The target is dihydrofolate reductase from the Terrabacteria group.

Target sequence: MISLIAAVGKNNELGLDNHLIFNIPGDLKFFRNTTLGKTVIMGRKTYESIGKPLPKRINIVVSNSLKETDGITIINSFEEVLEKYLNSEEEVFIIGGESLYNYFINYAQNIYLTKVYANAVADKYFPSFDENNYNQTLLGENKENNLEYKHILYRRKNER

Starting minibinder: MKKRVVLSYFQAALIFDEFEDSEPGEAVPVRVTYKDENGKTKVKTLRVTAEADGIFEAVQEKLNE

In silico complex, binder last:
């Protein structure tokens, strides 16, 4: 089962020049609590930006060029991720970047969005998707650093 | 001109996790990216003590000691 998790602004802003655009410690806590003990899947550039695996999670990096190292598993293509996890009972989390979100949004069973009620200058964006295909659950909301935000779970509706 | 911490979302998430797993009063090693006084991007490992609600402020202060 493939899930996406991201924090976005009002216009789906993700980041600018690989920098954090919204400073919300409570969202970092939500990200940790949601993904802890689970499998997280990221692109090569995302992994290189953090420089080491996220602790207490299974870290998968999609890359044609990275060698297997302690603490990460390499999968060579998005298609291989899809083949292994789409129909698995295991929930795995796509954590970015933009290219992974763009590919996997079409297959997502669940989408965990932190929706920040603010605009920002950005060069990376979360893809648009048809929200009518999903049931929405408010998981929480708060205000930090003058930024209001909601944690929303989008669960894909059964076509039947 | 002070050194300024520059973080991706995932660098911030990693720092948060390391402090969440630490004991009170423990100095946590933190790898930070920052802009120096000339605007050049640099990397440094700091040993930072902080409570959960003051992590990024403590990192910023430690960087400029």
């Amino acid at each position: 089962m493939i899930s996406l998790i991201a924090a976005v602004g009002k216009n789906n802003e993700l980041g600018l020049d690989n920098h954090l655009i919204f400073n919300i410690p409570g969202d970092l806590k939500f990200f940790r609590n949601t993904t802890l003990g689970k499998t997280v899947i990221m692109g090569r550039k995302t992994y290189e930006s953090i420089g080491k695996p996220l602790p207490k999670r299974i870290n998968i990096v999609v890359s044609n060029s990275l060698k297997e190292t302690d603490g990460i598993t390499i999968i060579n293509s998005f298609e291989e991720v899809l083949e292994k996890y789409l129909n698995s009972e295991e929930e795995v989390f796509i954590i970015g970047g933009e290219s992974l979100y763009n590919y996997f949004i079409n297959y997502a069973q669940n989408i965990y969005l932190t929706k920040v009620y603010a605009n920002a200058v950005a060069d990376k964006y979360f893809p648009s998707f048809d929200e009518n295909n999903y049931n929405q659950t408010l998981l929480g909301e708060n205000k930090e650093n003058n930024l209001e935000y909601k944690h929303i779970l989008y669960r894909r509706k059964n076509e039947r | 001109m002070k050194k300024r911490v520059v973080l991706s979302y995932f660098q911030a998430a990693l720092i948060f996790d390391e402090f969440e797993d630490s004991e009170p009063g423990e100095a946590v090693p933190v790898r930070v990216t920052y802009k120096d006084e000339n605007g050049k991007t640099k990397v440094k490992t700091l040993r930072v003590t902080a409570e959960a609600d003051g992590i990024f402020e403590a990192v910023q202060e430690k960087l400029n000691e």

All structures and binding effects described here come from computation, not experiment.

The first step is E18K, in the binder's first helix, where E18 forms a salt bridge with target K52. The substitution is predicted to be neutral, and the starting design remains the incumbent. K18 puts a positive charge near K52, and binder L14 loses contact with that lysine. Since even charge reversal is tolerated, this salt bridge probably contributes little.

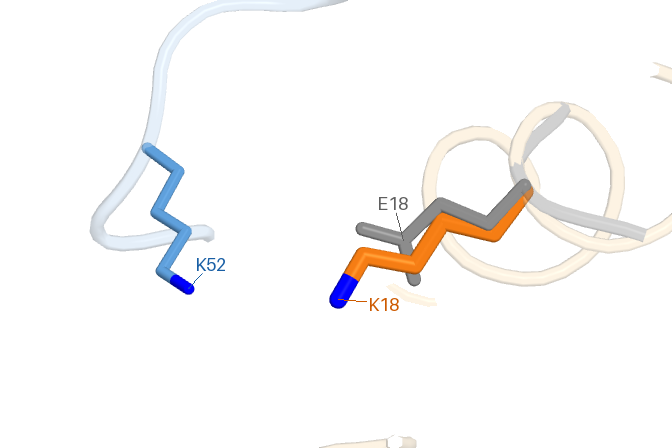
E18K beside target K52, with the old side chain gray, the new one orange and target residues blue. Here and below, any dashes link polar atoms that lie close in one sampled model; only those that persist from model to model count as bonds in the text.

The next step, F10A+F16Y, changes two aromatics in the same helix. F10 sits against target F31, T46, I50 and I95, while F16 lies along target L28, K29 and R32. Predicted binding is stronger, and the pair is carried forward. A10 only grazes the target, whereas Y16 keeps its predecessor's partners. Binder L14 gains target I50 and loses P55; binder L7 adds a backbone hydrogen bond to target H19, while binder S8 and Y9 lose target N18 and L20, respectively. The helix may settle better without the bulky F10, or the tyrosine hydroxyl may suit its partly polar surroundings, but neither substitution is tested alone.

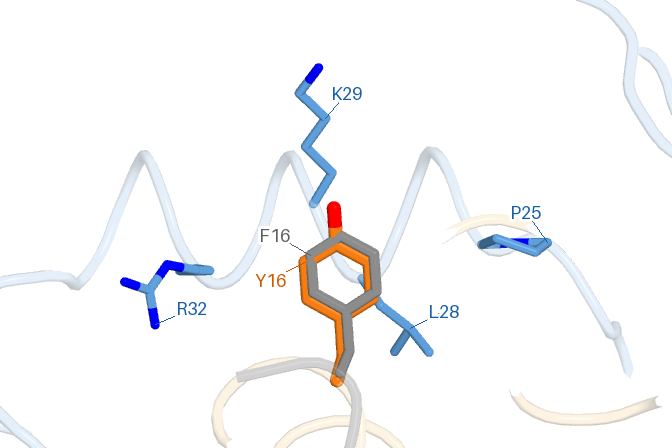
F16Y with target P25, L28, K29 and R32.

Q11E alters a first-helix glutamine that touches target S49 and I50 and hydrogen-bonds to the S49 backbone. The variant ranks higher and becomes the incumbent. E11 makes only faint contact with those residues, and binder R31 now bonds to the S49 backbone instead, while the L7 bond to target H19 disappears. Glutamate cannot donate a hydrogen bond, so it may leave that role to the arginine and help position it through opposite charge.

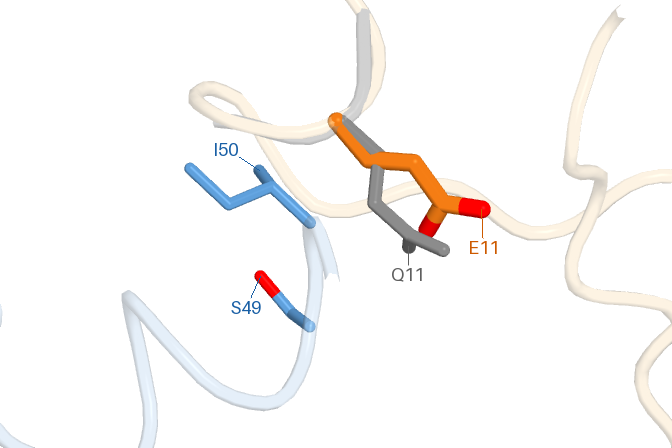
Q11E with target S49 and I50.

E20D shortens a first-helix side chain that rests against target R32. Predicted binding is far weaker, so E20 stays. D20 actually forms a salt bridge with R32, which leaves the loss unexplained by contacts. Glutamate's longer reach and greater helix propensity may matter more than the added charge pair.

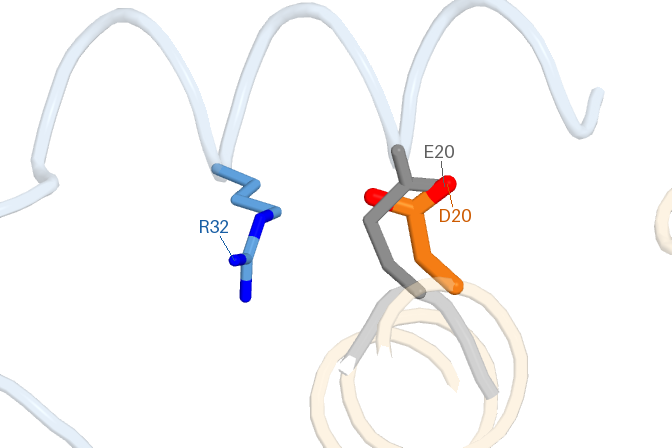
E20D with target R32.

R47K falls in the binder's second strand, where the arginine has no lasting target contact. The design ranks about level with the incumbent and is not adopted. K47 also stays clear of the target, and preserving the charge there plausibly changes little.

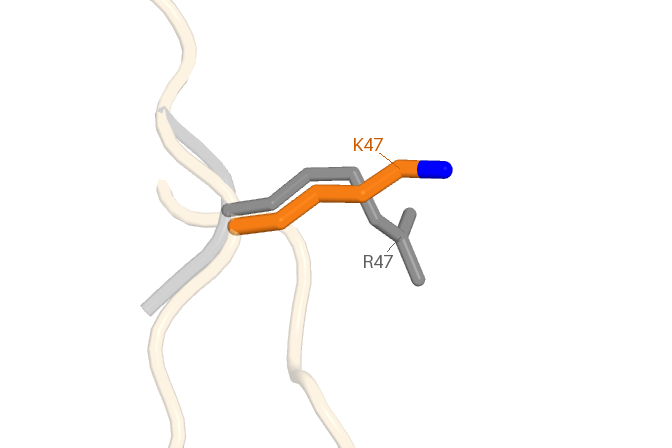
R47K, with no target residue close enough to draw.

In the loop before the first helix, L7S replaces a residue whose backbone hydrogen-bonds to the backbone of target L20. This step is predicted to be deleterious and is dropped. S7 merely brushes target N18, H19, L20 and S49. Binder V6 takes over the bond to L20, and binder V5 replaces V6 against H19. The loop has apparently slipped by one residue, suggesting that leucine's side chain helps hold the backbone in register.

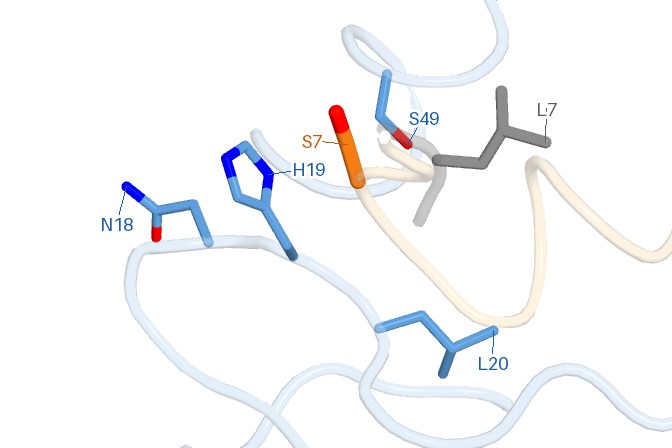
L7S with target N18, H19, L20 and S49.

L14V acts on the first-helix leucine nestled among target I50, K52 and L54. It ranks lower, and the incumbent keeps L14. Valine reaches the same residues, so the difference probably lies in fit: it is shorter, and its branching next to the backbone suits a helix less well.

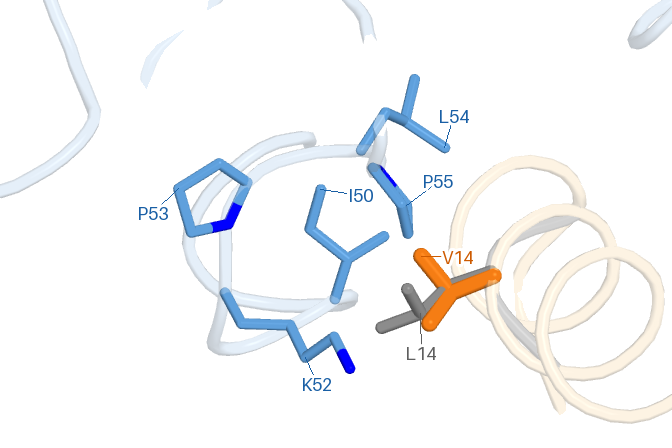
L14V with target I50, K52, P53, L54 and P55.

A13V+D17P+E20L runs along the first helix. A13 touches target F31, D17 forms salt bridges with target R32 and R57 while contacting P55, and E20 leans on R32. The combination ranks far lower and is discarded. No reliable bound arrangement emerges, so its contacts cannot be read. Proline within a helix, the removal of acidic groups near arginines and extra bulk at position 13 are all plausible causes.

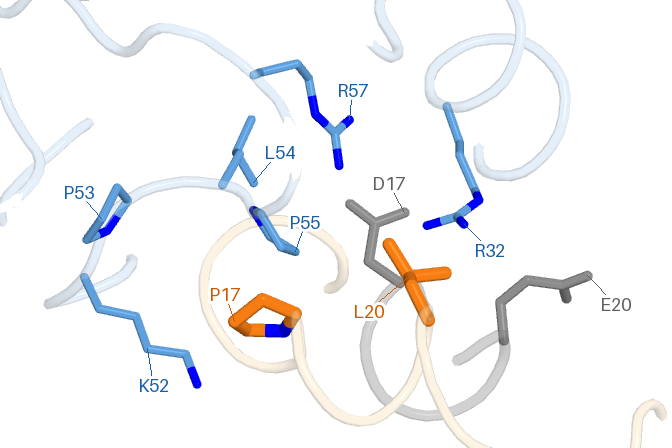
D17P and E20L laid onto the incumbent's pose, with target R32, K52, P53, L54, P55 and R57.

D17Q+E18Q neutralizes the binder acids that pair with target R32 and R57, and with target K52, respectively. Predicted binding is weaker, leaving the incumbent in place. Q17 still touches R32 and P55 and hydrogen-bonds to R57 and the P55 backbone, but the salt bridges are gone. Q18 scarcely reaches K52, and binder Y16 loses R32. Given the neutral E18K result, the missing charge at position 17 is the likelier cause, though this step does not isolate it.

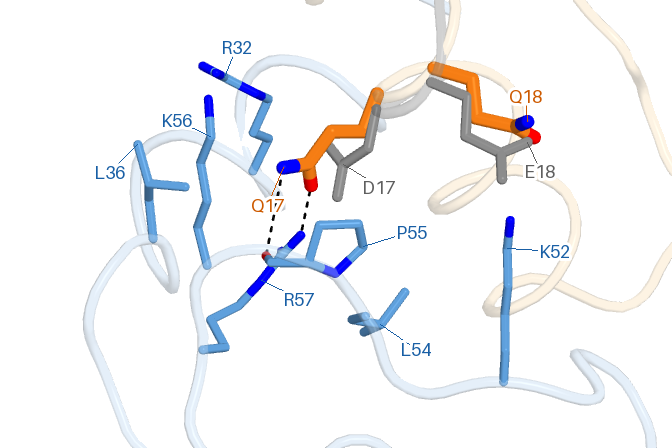
D17Q and E18Q with target R32, L36, K52, L54, P55, K56 and R57.

F19L+A52P+A58N changes the first helix, a loop and the second helix, at positions that have no steady contact with the target. Predicted binding is far stronger, and this design becomes the incumbent. Of the new residues, only P52 even skims the target, at P25. The new contacts come from the second helix: binder I55 meets target P25 and L28, and binder F56 gains target L20. The substitutions may reposition or stiffen that helix so that it presents more hydrophobic surface, although their separate contributions are unknown.

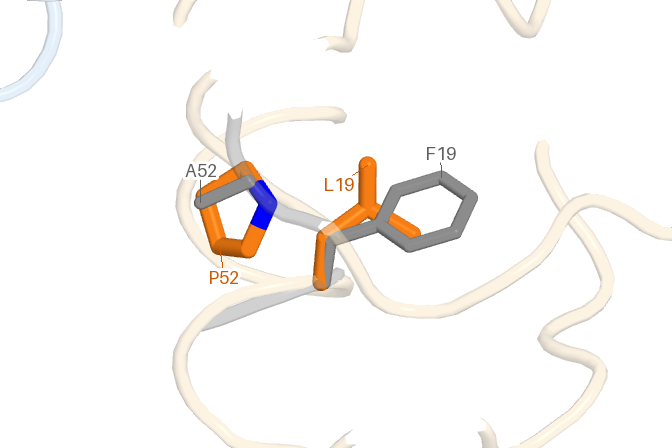
A52P and F19L, with no target residue close enough to draw.

L14W returns to the leucine that contacts target I50, K52 and L54. The substitution is predicted to be deleterious and is not kept. W14 retains K52 and L54 and hydrogen-bonds to the target P53 backbone, but it loses I50, and binder E18 loses its salt bridge. With both valine and tryptophan ranking lower, this patch seems to prefer leucine's size and shape.

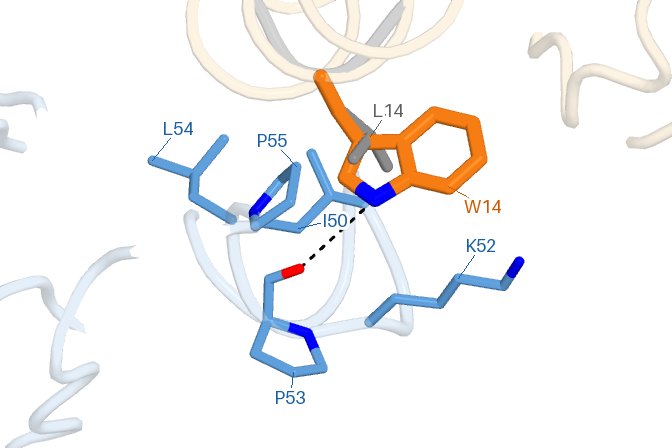
L14W with target I50, K52, P53, L54 and P55.

D17V singles out the binder aspartate that bridges to target R32 and R57 and touches P55. It ranks far below the incumbent, which is retained. The model finds no dependable placement for this variant. Valine offers the arginines neither charge nor hydrogen bonds, which may explain why it fares worse than the glutamine-containing variant.

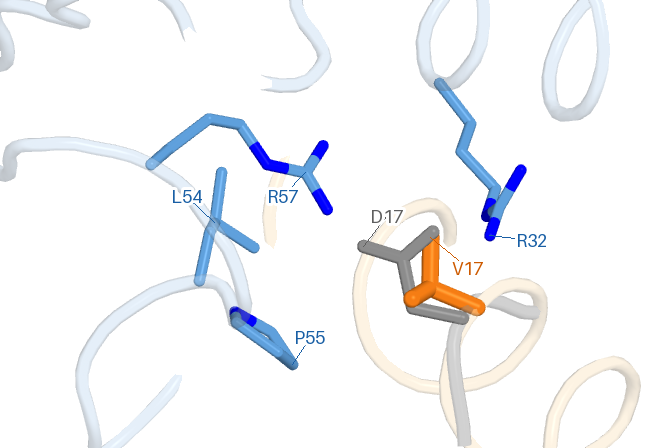
D17V with target R32, L54, P55 and R57.

A13L enlarges the first-helix alanine facing target F31. Predicted binding is weaker, so A13 stays. L13 touches both L28 and F31 of the target, but binder Y9 loses F31 while gaining target A7, and a salt bridge between binder K35 and target D17 disappears. Binder S8 and E11 pick up target N18 and I50, respectively. The extra bulk probably nudges the helix out of its preferred seat, consistent with the earlier variant containing A13V.

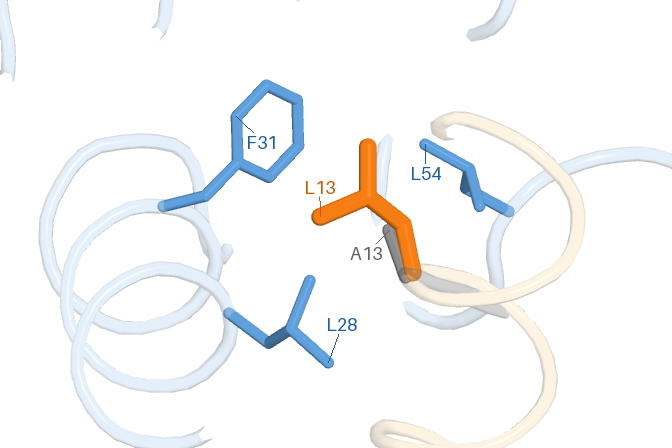
A13L with target L28, F31 and L54.

E51D shortens a binder loop residue with no persistent target contact. It is predicted to be beneficial and joins the incumbent. D51 makes no steady contact either, so the interface does not explain the gain. Aspartate may favor the local loop shape just before binder P52.

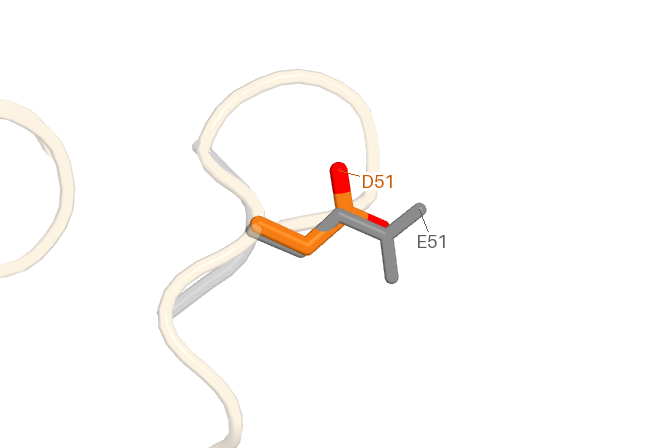
E51D, with no target residue close enough to draw.

K40R exchanges basic residues in the binder's second strand, where the lysine does not engage the target. Predicted binding is essentially unchanged, and the incumbent stands. R40 likewise finds no partner, so the swap probably has little to act on.

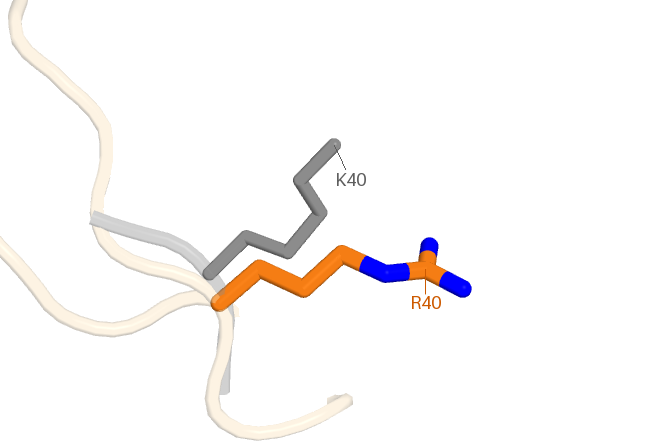
K40R, with no target residue close enough to draw.

Y16Q+E20W+R31Q involves the first helix and first strand. Y16 lies along target L28, K29 and R32, E20 touches R32, and binder R31 hydrogen-bonds to the target S49 backbone. The variant ranks far lower and is set aside. Its binding mode is too uncertain to assign contacts. Losing the aromatic ring, crowding R32 with tryptophan or removing the arginine could each contribute.

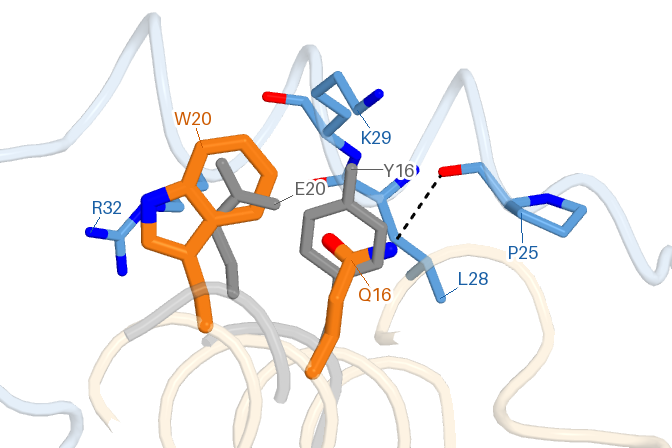
Y16Q and E20W with target P25, L28, K29 and R32.

The best design overall carries F10A+Q11E+F16Y+F19L+E51D+A52P+A58N. It ranks far higher than the start, and its interface is predicted with confidence.

Final minibinder: MKKRVVLSYAEAALIYDELEDSEPGEAVPVRVTYKDENGKTKVKTLRVTADPDGIFENVQEKLNE

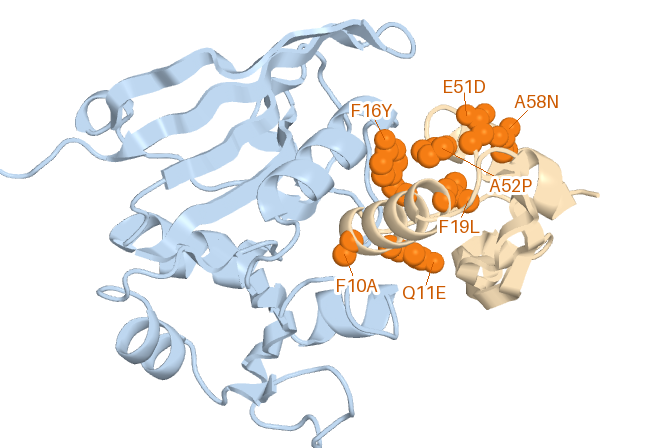
The final complex, with the target pale blue, the binder pale orange and side chains that differ from the start as orange spheres.

For this target, the predictions favor a helix that lays hydrophobic side chains against target L28, F31, I50 and L54 and presents acids to target R32 and R57. On the binder, that means a small alanine at 13, leucine at 14, aspartate at 17 and glutamate at 20, with leucine at 7 apparently keeping the loop paired with target L20. The best design also uses an aromatic at 16 and R31 against the target S49 backbone, supported by E11. Binder Y9 bonds to target D27, D21 pairs with target R32 and K56, and I55 and F56 cover target P25 and L28, though none of these binder residues is varied.

The predictions disfavor added bulk at 13, valine or tryptophan at 14, loss of charge at 17, shortening at 20 and serine at 7. Position 18 tolerates charge reversal, and 40 and 47 tolerate swaps between basic residues. They also favor attention to positions outside the direct interface, since the largest predicted gain comes from changing 19, 52 and 58 together.